Side chains at a nanobody's interface with a colicin immunity protein

A phenylalanine sits in a loop of the Acinetobacter colicin immunity protein, its aromatic ring next in sequence to a glutamate. That loop and the nearby helices, which mix charged and hydrocarbon side chains, form the target site for a nanobody.

Target sequence: MLRNIDKIVLDKLYFILENEIFDYRIVAKEAYLIRLDMDYLELSEDLQNLIDELIGMDTGEEGEFSLTKDEIIAKINSIENLR

Starting nanobody sequence: QVQLVESGGGLVQPGGSLRLSCAASGFSDPGIVVLWMGWFRQAPGQGLEAVAAIFISSGRLYYADSVKGRFTISRDNSKNTLYLQMNSLRAEDTAVYYCAAAVMDFGLGGGLLPYWGQGTLVTVSS

A model of the two together, with the target as the first chain:
């Protein structure tokens, strides 16, 4: 189910989340850059949906739309387990 | 050509209820991706406060602490209409309520843009 390109993007997300300090704005910015990549349309639907949700984290007024780091990791794990 | 039009505001007594509606158009246009729809409010002399939102792809809900348990956001998928059911209204809920959406528009050079309705006044007073 997961394509090789899906795994590459998931690894990028894990790398961003390994940052010592979690910053939802940085994660949202990196997700937006992934969204602009032409390969985005080749990603699985679940991964496309996660990327769009991550972009949305930095669209409120005071961070109220942010997921926690743990919530994002759980979503990534769910996608990896749907092979 | 994303447009949002609110309705349902008015004067209500404390403890009463109102239901706000927001009709959306332009969401099906090519290149439009909607991230969330939601409600914001601004009371006189106050900043803008996010009240409730629904994320389109995941269905995740957000509510401000001040409205949890009293307000319910919902969406009618077939009509692109967003609702806010407001129960147990209090004087502090008095505000102009705005329907809003965060939209990525790839058809006109891209970009993440907020769209806002005109606002609808809710007054909670005896």
């Amino acid at each position: 189910m997961l394509r090789n390109i899906d795994k590459i993007v998931l690894d990028k997300l894990y790398f961003i989340l390994e940052n010592e300090i979690f910053d939802y704005r940085i994660v949202a910015k990196e997700a937006y850059l992934i969204r602009l990549d032409m390969d985005y349309l080749e990603l699985s639907e679940d991964l496309q949906n996660l990327i769009d949700e991550l972009i949305g984290m930095d669209t409120g007024e005071e961070g109220e739309f942010s997921l926690t780091k743990d919530e994002i990791i759980a979503k990534i794990n769910s996608i990896e387990n749907l092979r | 050509q994303v447009q949002l039009v609110e309705s349902g505001g008015g004067l209500v007594q404390p403890g009463g209820s109102l239901r706000l509606s927001c009709a959306a158009s332009g969401f099906s246009d090519p290149g439009i991706v909607v991230l969330w729809m939601g409600w914001f409010r601004q009371a006189p002399g106050q900043g803008l406060e996010a009240v409730a939102a629904i994320f389109i792809s995941s269905g995740r809900l957000y509510y401000a602490d001040s409205v949890k348990g009293r307000f319910t956001i919902s969406r009618d998928n077939s009509k692109n209409t967003l609702y806010l059911q407001m129960n147990s209204l209090r004087a502090e809920d008095t505000a102009v309520y705005y329907c809003a959406a965060a939209v990525m528009d790839f058809g006109l050079g891209g970009g993440l843009l907020p769209y806002w309705g005109q606002g609808t006044l809710v007054t909670v007073s005896s």

All structures and outcomes here are computed, and none comes from an experiment. Numbering runs sequentially along each chain, without an antibody numbering scheme.

In the starting model, the target's Phe65 is surrounded by the binder's Trp36, Phe40, Ala53, Phe55 and Tyr62. Of the binder's three variable loops, CDR1 reaches target Asp52, Ile55 and Thr59, CDR2 meets Asn49 and Glu53, and CDR3 extends to Tyr32 and Arg35. Each variant is made from the running best, initially this design, and compared with it.

What happens on changing the binder's serine 57 to threonine, in CDR2?

Prediction: The substitution is expected to make little difference and is not kept. Either side chain rests against target Asn49, and the added methyl group finds no new partner.

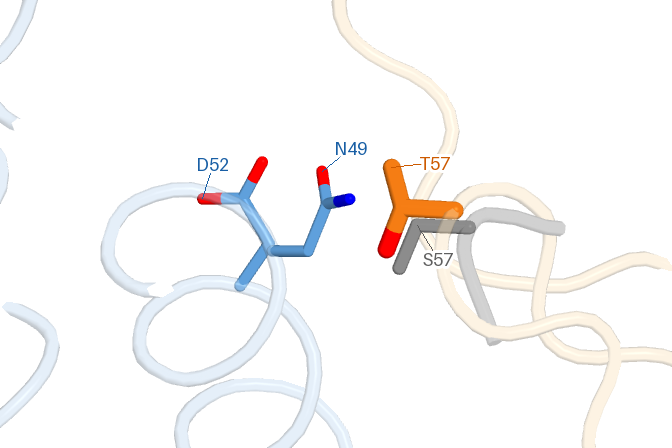
Serine 57 to threonine, with the old side chain gray, the new one orange, and target Asn49 and Asp52 blue. Only one of the repeated predictions is pictured each time, with dashes for its possible hydrogen bonds; the discussion ignores those that don't recur across predictions.

How does the binder respond to changing tryptophan 36 to phenylalanine, in CDR1?

Prediction: This is expected to hurt, so tryptophan stays. Trp36 lies against target Thr59 and Phe65 and forms a hydrogen bond with Thr59. Phenylalanine is smaller and has no ring NH to donate, which may explain the loss, although the variant cannot be placed reliably on the target.

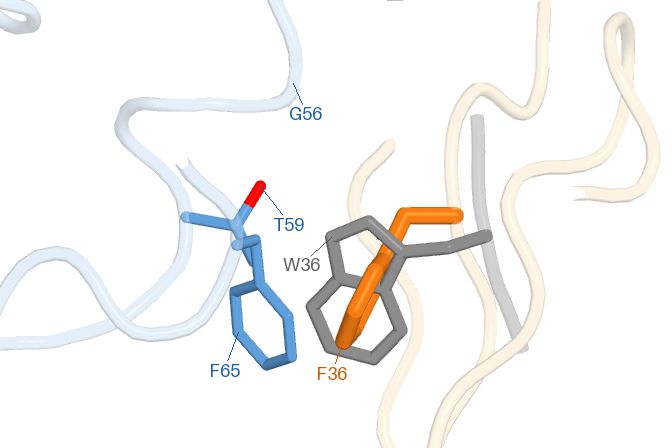
Tryptophan 36 to phenylalanine, beside target Gly56, Thr59 and Phe65.

What about changing phenylalanine 106 to aspartate, in the binder's CDR3?

Prediction: No real change is expected, and Phe106 remains. Its ring packs against target Arg35, whereas aspartate forms a salt bridge with that residue. One way of engaging arginine seems to be traded for another of similar worth.

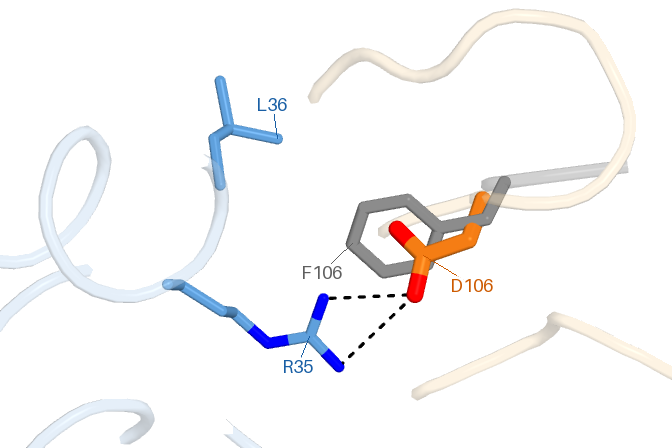
Phenylalanine 106 to aspartate, with target Arg35 and Leu36.

Back in CDR2, what follows from changing serine 58 to threonine?

Prediction: It is expected to help greatly, and this variant becomes the running best. Ser58 forms a hydrogen bond with target Glu53; Thr58 keeps that bond and adds packing against Glu53 and Asn49. Elsewhere, binder Ser57 gains a hydrogen bond to the backbone of target Asn49, and binder Leu112 meets target Ile55. The methyl group plausibly fills space along the helix while the hydroxyl continues its polar work.

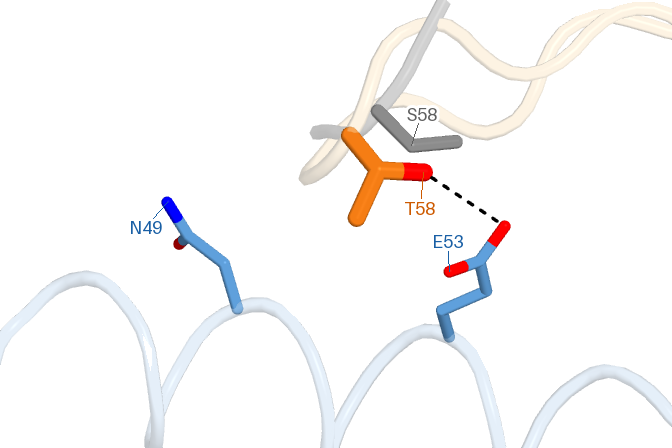
Serine 58 to threonine, beside target Asn49 and Glu53.

With Thr58 in place, what comes of changing the binder's arginine 60 to isoleucine, also in CDR2?

Prediction: This is expected to hurt badly and is dropped. Arg60 forms a salt bridge with target Glu53, lies against Glu53 and Leu67, and donates a hydrogen bond to the backbone of Phe65. A short hydrocarbon side chain can supply neither polar interaction, a likely reason that no dependable bound arrangement emerges.

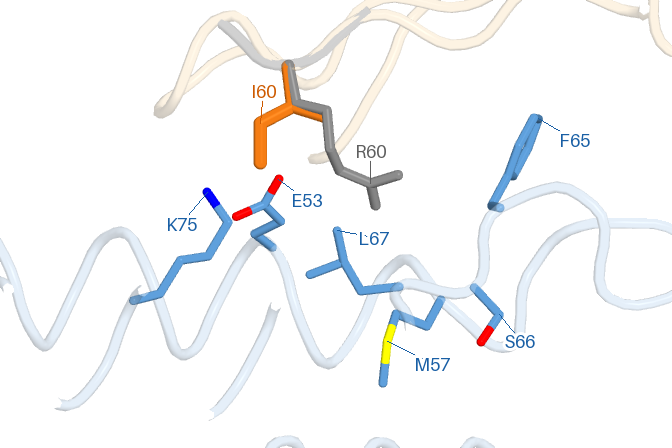
Arginine 60 to isoleucine, overlaid on the earlier design's pose near target Glu53, Phe65 and Leu67.

What if leucine 35 to aspartate, in CDR1, is combined with serine 57 to threonine, in CDR2?

Prediction: Together they are expected to hurt severely, and neither is kept. In the running best, Leu35 sits against target Asp52 and Ile55, while Ser57 touches target Asn49 and bonds to its backbone. The variant's placement is uncertain. Because Thr57 alone is neutral in the starting design, suspicion falls on Asp35, which would replace hydrophobic packing with a negative charge beside the target's own aspartate.

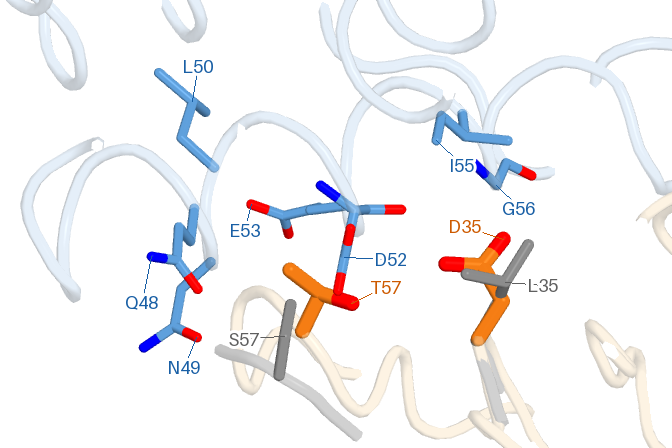
Leucine 35 to aspartate and serine 57 to threonine, overlaid on the earlier design's pose near target Asn49, Asp52 and Ile55.

How does changing phenylalanine 106 to arginine play out in CDR3?

Prediction: The substitution is expected to hurt a great deal and is set aside. The ring's packing on target Arg35 gives way to glancing contact with Arg35 and Leu41. Binder Ser57 also loses its hydrogen bond to target Asn49, Thr58 its packing there, and Leu112 its contact with target Ile55. Since aspartate is tolerated here, repulsion between the arginines is a more plausible cause than loss of the ring.

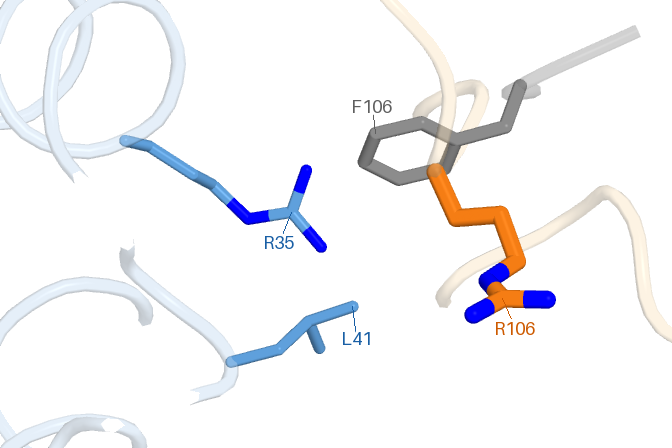
Phenylalanine 106 to arginine, with the old binder overlaid on the new pose near target Arg35 and Leu41.

What is the effect of changing valine 33 to isoleucine, in CDR1?

Prediction: It is expected to hurt, so valine remains. Both side chains only graze target Arg35 and Asp52, and the contacts do not explain the difference.

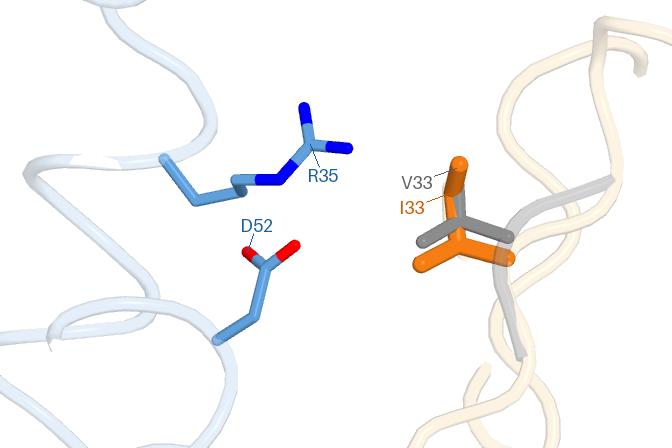
Valine 33 to isoleucine, with target Arg35 and Asp52.

And changing the binder's tyrosine 62 to phenylalanine, in CDR2?

Prediction: Removing the hydroxyl is expected to hurt, and Tyr62 stays. Either ring packs against target Glu64 and Phe65, so no lost contact accounts for this. A polar ring tip may simply suit the neighboring glutamate better.

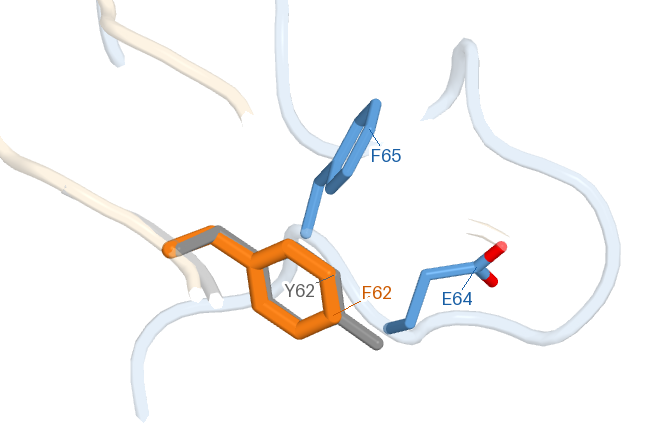
Tyrosine 62 to phenylalanine, beside target Glu64 and Phe65.

What does changing alanine 102 to leucine do in CDR3?

Prediction: This is expected to help, and Leu102 joins the running best. Alanine packs against target Thr59, yet the larger leucine only brushes Thr59 and Gly56. The gains lie elsewhere: binder Trp36, Phe55 and Met104 pick up target Gly56, Glu53 and Leu36, respectively, while the binder's framework Ala50 loses target Glu64. Leucine may therefore act indirectly, by adjusting how other side chains settle.

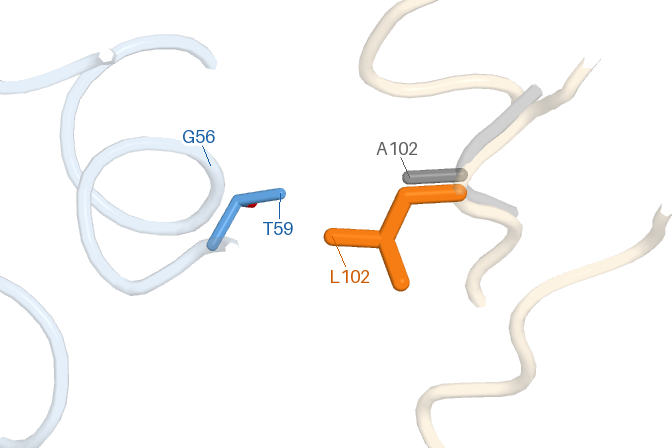
Alanine 102 to leucine, with target Gly56 and Thr59.

Along the same loop, what about methionine 104 to leucine?

Prediction: The expected effect is neutral, and methionine is retained. Leucine preserves packing against target Tyr32 and Arg35 but gives up Leu36, suggesting that this last contact is dispensable.

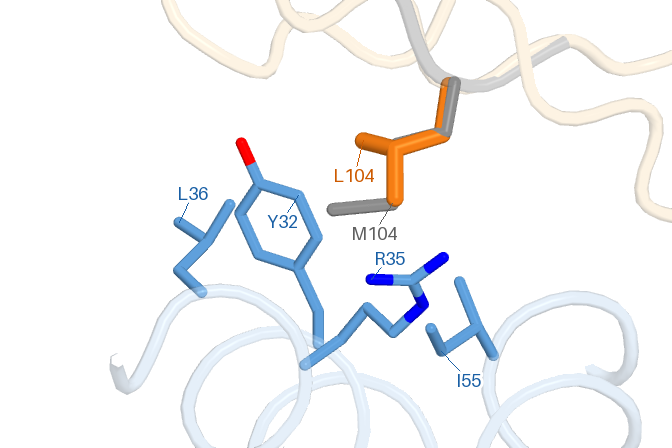
Methionine 104 to leucine, among target Tyr32, Arg35, Leu36 and Ile55.

How does the binder fare on changing phenylalanine 106 to methionine?

Prediction: It is expected neither to help nor to hurt, so the running best stands. Where the ring rests on target Arg35, methionine only skims Arg35 and Leu36, and binder Met104 exchanges target Leu36 for Ile55. Close aromatic packing appears optional at position 106.

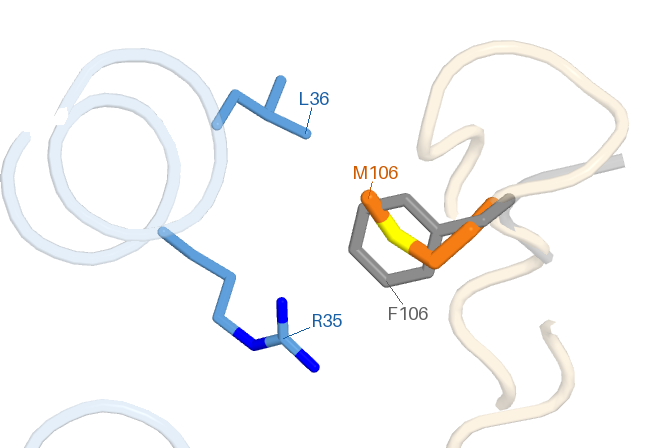
Phenylalanine 106 to methionine, beside target Arg35 and Leu36.

What happens in CDR1 on changing valine 33 to arginine?

Prediction: This is expected to hurt sharply and is discarded. Valine hardly reaches target Arg35 and Asp52, whereas arginine forms a salt bridge with Asp52. Meanwhile, target Leu36 passes from binder Met104 to Phe106, and the backbone of binder Gly110 loses a hydrogen bond to target Tyr32. With isoleucine also unfavorable, extra bulk here may carry a cost that a salt bridge cannot repay.

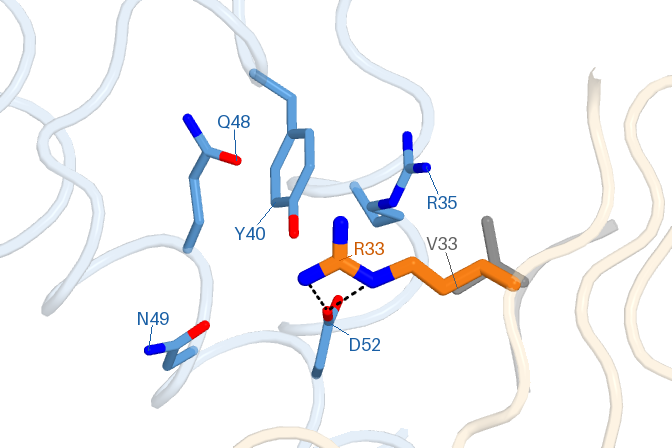
Valine 33 to arginine, near target Arg35, Asn49 and Asp52.

What results from pairing alanine 53 to valine, in CDR2, with glycine 111 to glutamate, in CDR3?

Prediction: The pair is expected to help, and both enter the running best. Binder Val53, like alanine, packs against target Phe65, while position 111 makes only faint contact with target Tyr32 before and after. Binder Tyr62 gains a hydrogen bond to target Glu64, and Leu102 settles against target Thr59. Packing is lost between binder Trp36 and target Gly56 and Thr59, and between binder Phe55 and target Glu53. Valine may fit the target's ring more snugly, but the effects of the two substitutions cannot be separated.

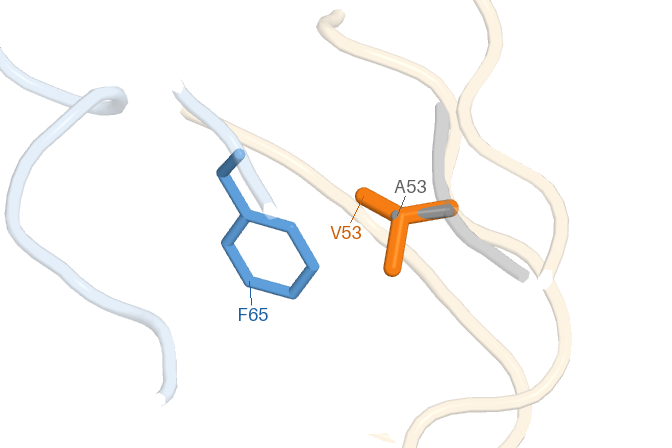
Alanine 53 to valine, beside target Phe65.

What about phenylalanine 55 to arginine, in CDR2, together with phenylalanine 106 to asparagine, in CDR3?

Prediction: The combination is expected to hurt heavily and is not carried forward. It removes the rings that cover target Gly56 and Phe65 (from position 55) and target Arg35 (from 106), and yields no trustworthy model of the complex. Position 106 has tolerated aspartate and methionine, so a charge amid the packing at 55 is the likelier problem, though that is not isolated here.

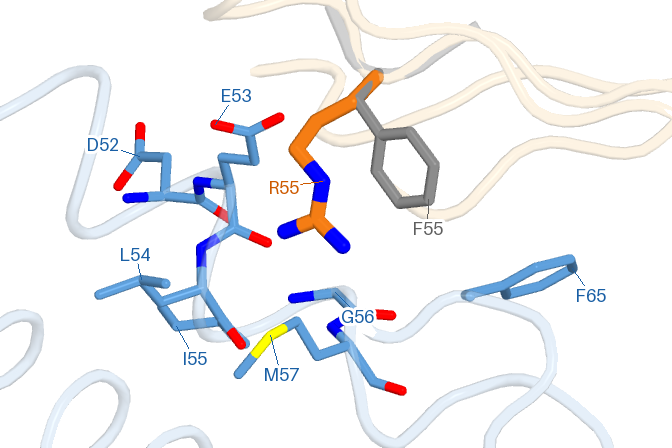
Phenylalanine 55 to arginine, overlaid on the earlier design's pose near target Glu53, Gly56 and Phe65.

How does the binder take a change of phenylalanine 55 to tyrosine on its own?

Prediction: The added hydroxyl is expected to hurt greatly, so Phe55 stays. Tyrosine still meets target Gly56 and Phe65, adding packing on Glu53 and a hydrogen bond to the Phe65 backbone. Binder Trp36 and Phe40 gain packing too, while Tyr62 loses its bond to target Glu64. These contacts do not readily explain so large a setback; stripping water from the hydroxyl may cost more than its new bond returns.

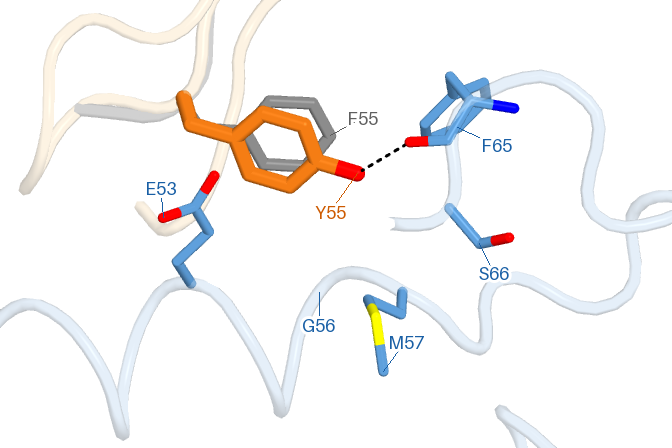
Phenylalanine 55 to tyrosine, with target Glu53, Gly56 and Phe65.

What if the binder returns valine 53 to alanine while changing phenylalanine 106 to tyrosine?

Prediction: This pairing is expected to hurt, leaving the running best unchanged. Ala53 still touches target Phe65, and Tyr106 adds a hydrogen bond to its packing on target Arg35. Binder Val33 and Trp36 gain packing, but Tyr62 again loses its bond to target Glu64. That fits the idea that Val53 supports this bond, although Tyr106 could share responsibility.

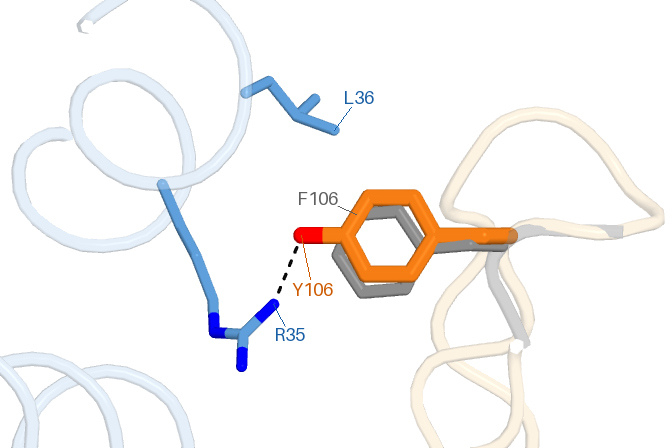
Phenylalanine 106 to tyrosine, beside target Arg35 and Leu36.

The best design overall carries serine 58 to threonine, alanine 102 to leucine, alanine 53 to valine and glycine 111 to glutamate. It is predicted to bind far better than the start, and its interface is modelled with confidence.

Final sequence: QVQLVESGGGLVQPGGSLRLSCAASGFSDPGIVVLWMGWFRQAPGQGLEAVAVIFISTGRLYYADSVKGRFTISRDNSKNTLYLQMNSLRAEDTAVYYCAALVMDFGLGGELLPYWGQGTLVTVSS

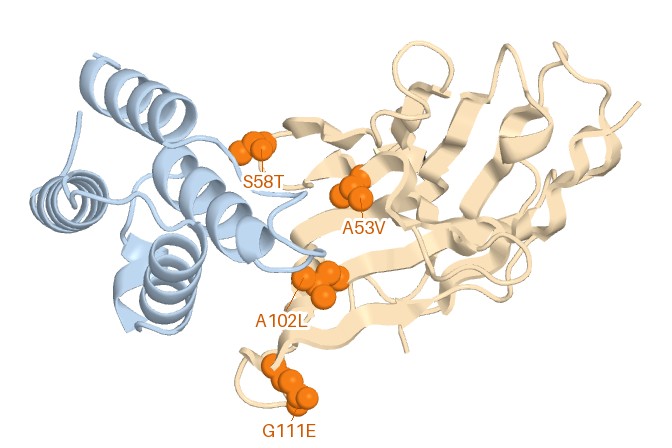
The whole final complex, with the target pale blue, the binder pale orange, and side chains that differ from the start as orange spheres.

What, then, does this target want from a binder? Around its Phe65 loop, the predictions favor particular aromatic side chains: tryptophan at binder position 36, bonded to target Thr59; phenylalanine at 55; and tyrosine at 62, bonded to target Glu64. At target Glu53, they favor the charge and reach of binder Arg60 and the hydroxyl and methyl of Thr58. They also favor leucine at 102, probably leucine at 35, and Val53 with Glu111 as a pair. Near target Arg35 there is more freedom, with methionine or leucine serving at binder position 104, and phenylalanine, methionine or aspartate at 106.

The predictions argue against arginine at 106, larger side chains at 33, a hydroxyl at 55, and probably charges at 35 or 55. They favor snug packing that preserves the existing polar contacts, and a new salt bridge or hydrogen bond is no guarantee of a better design.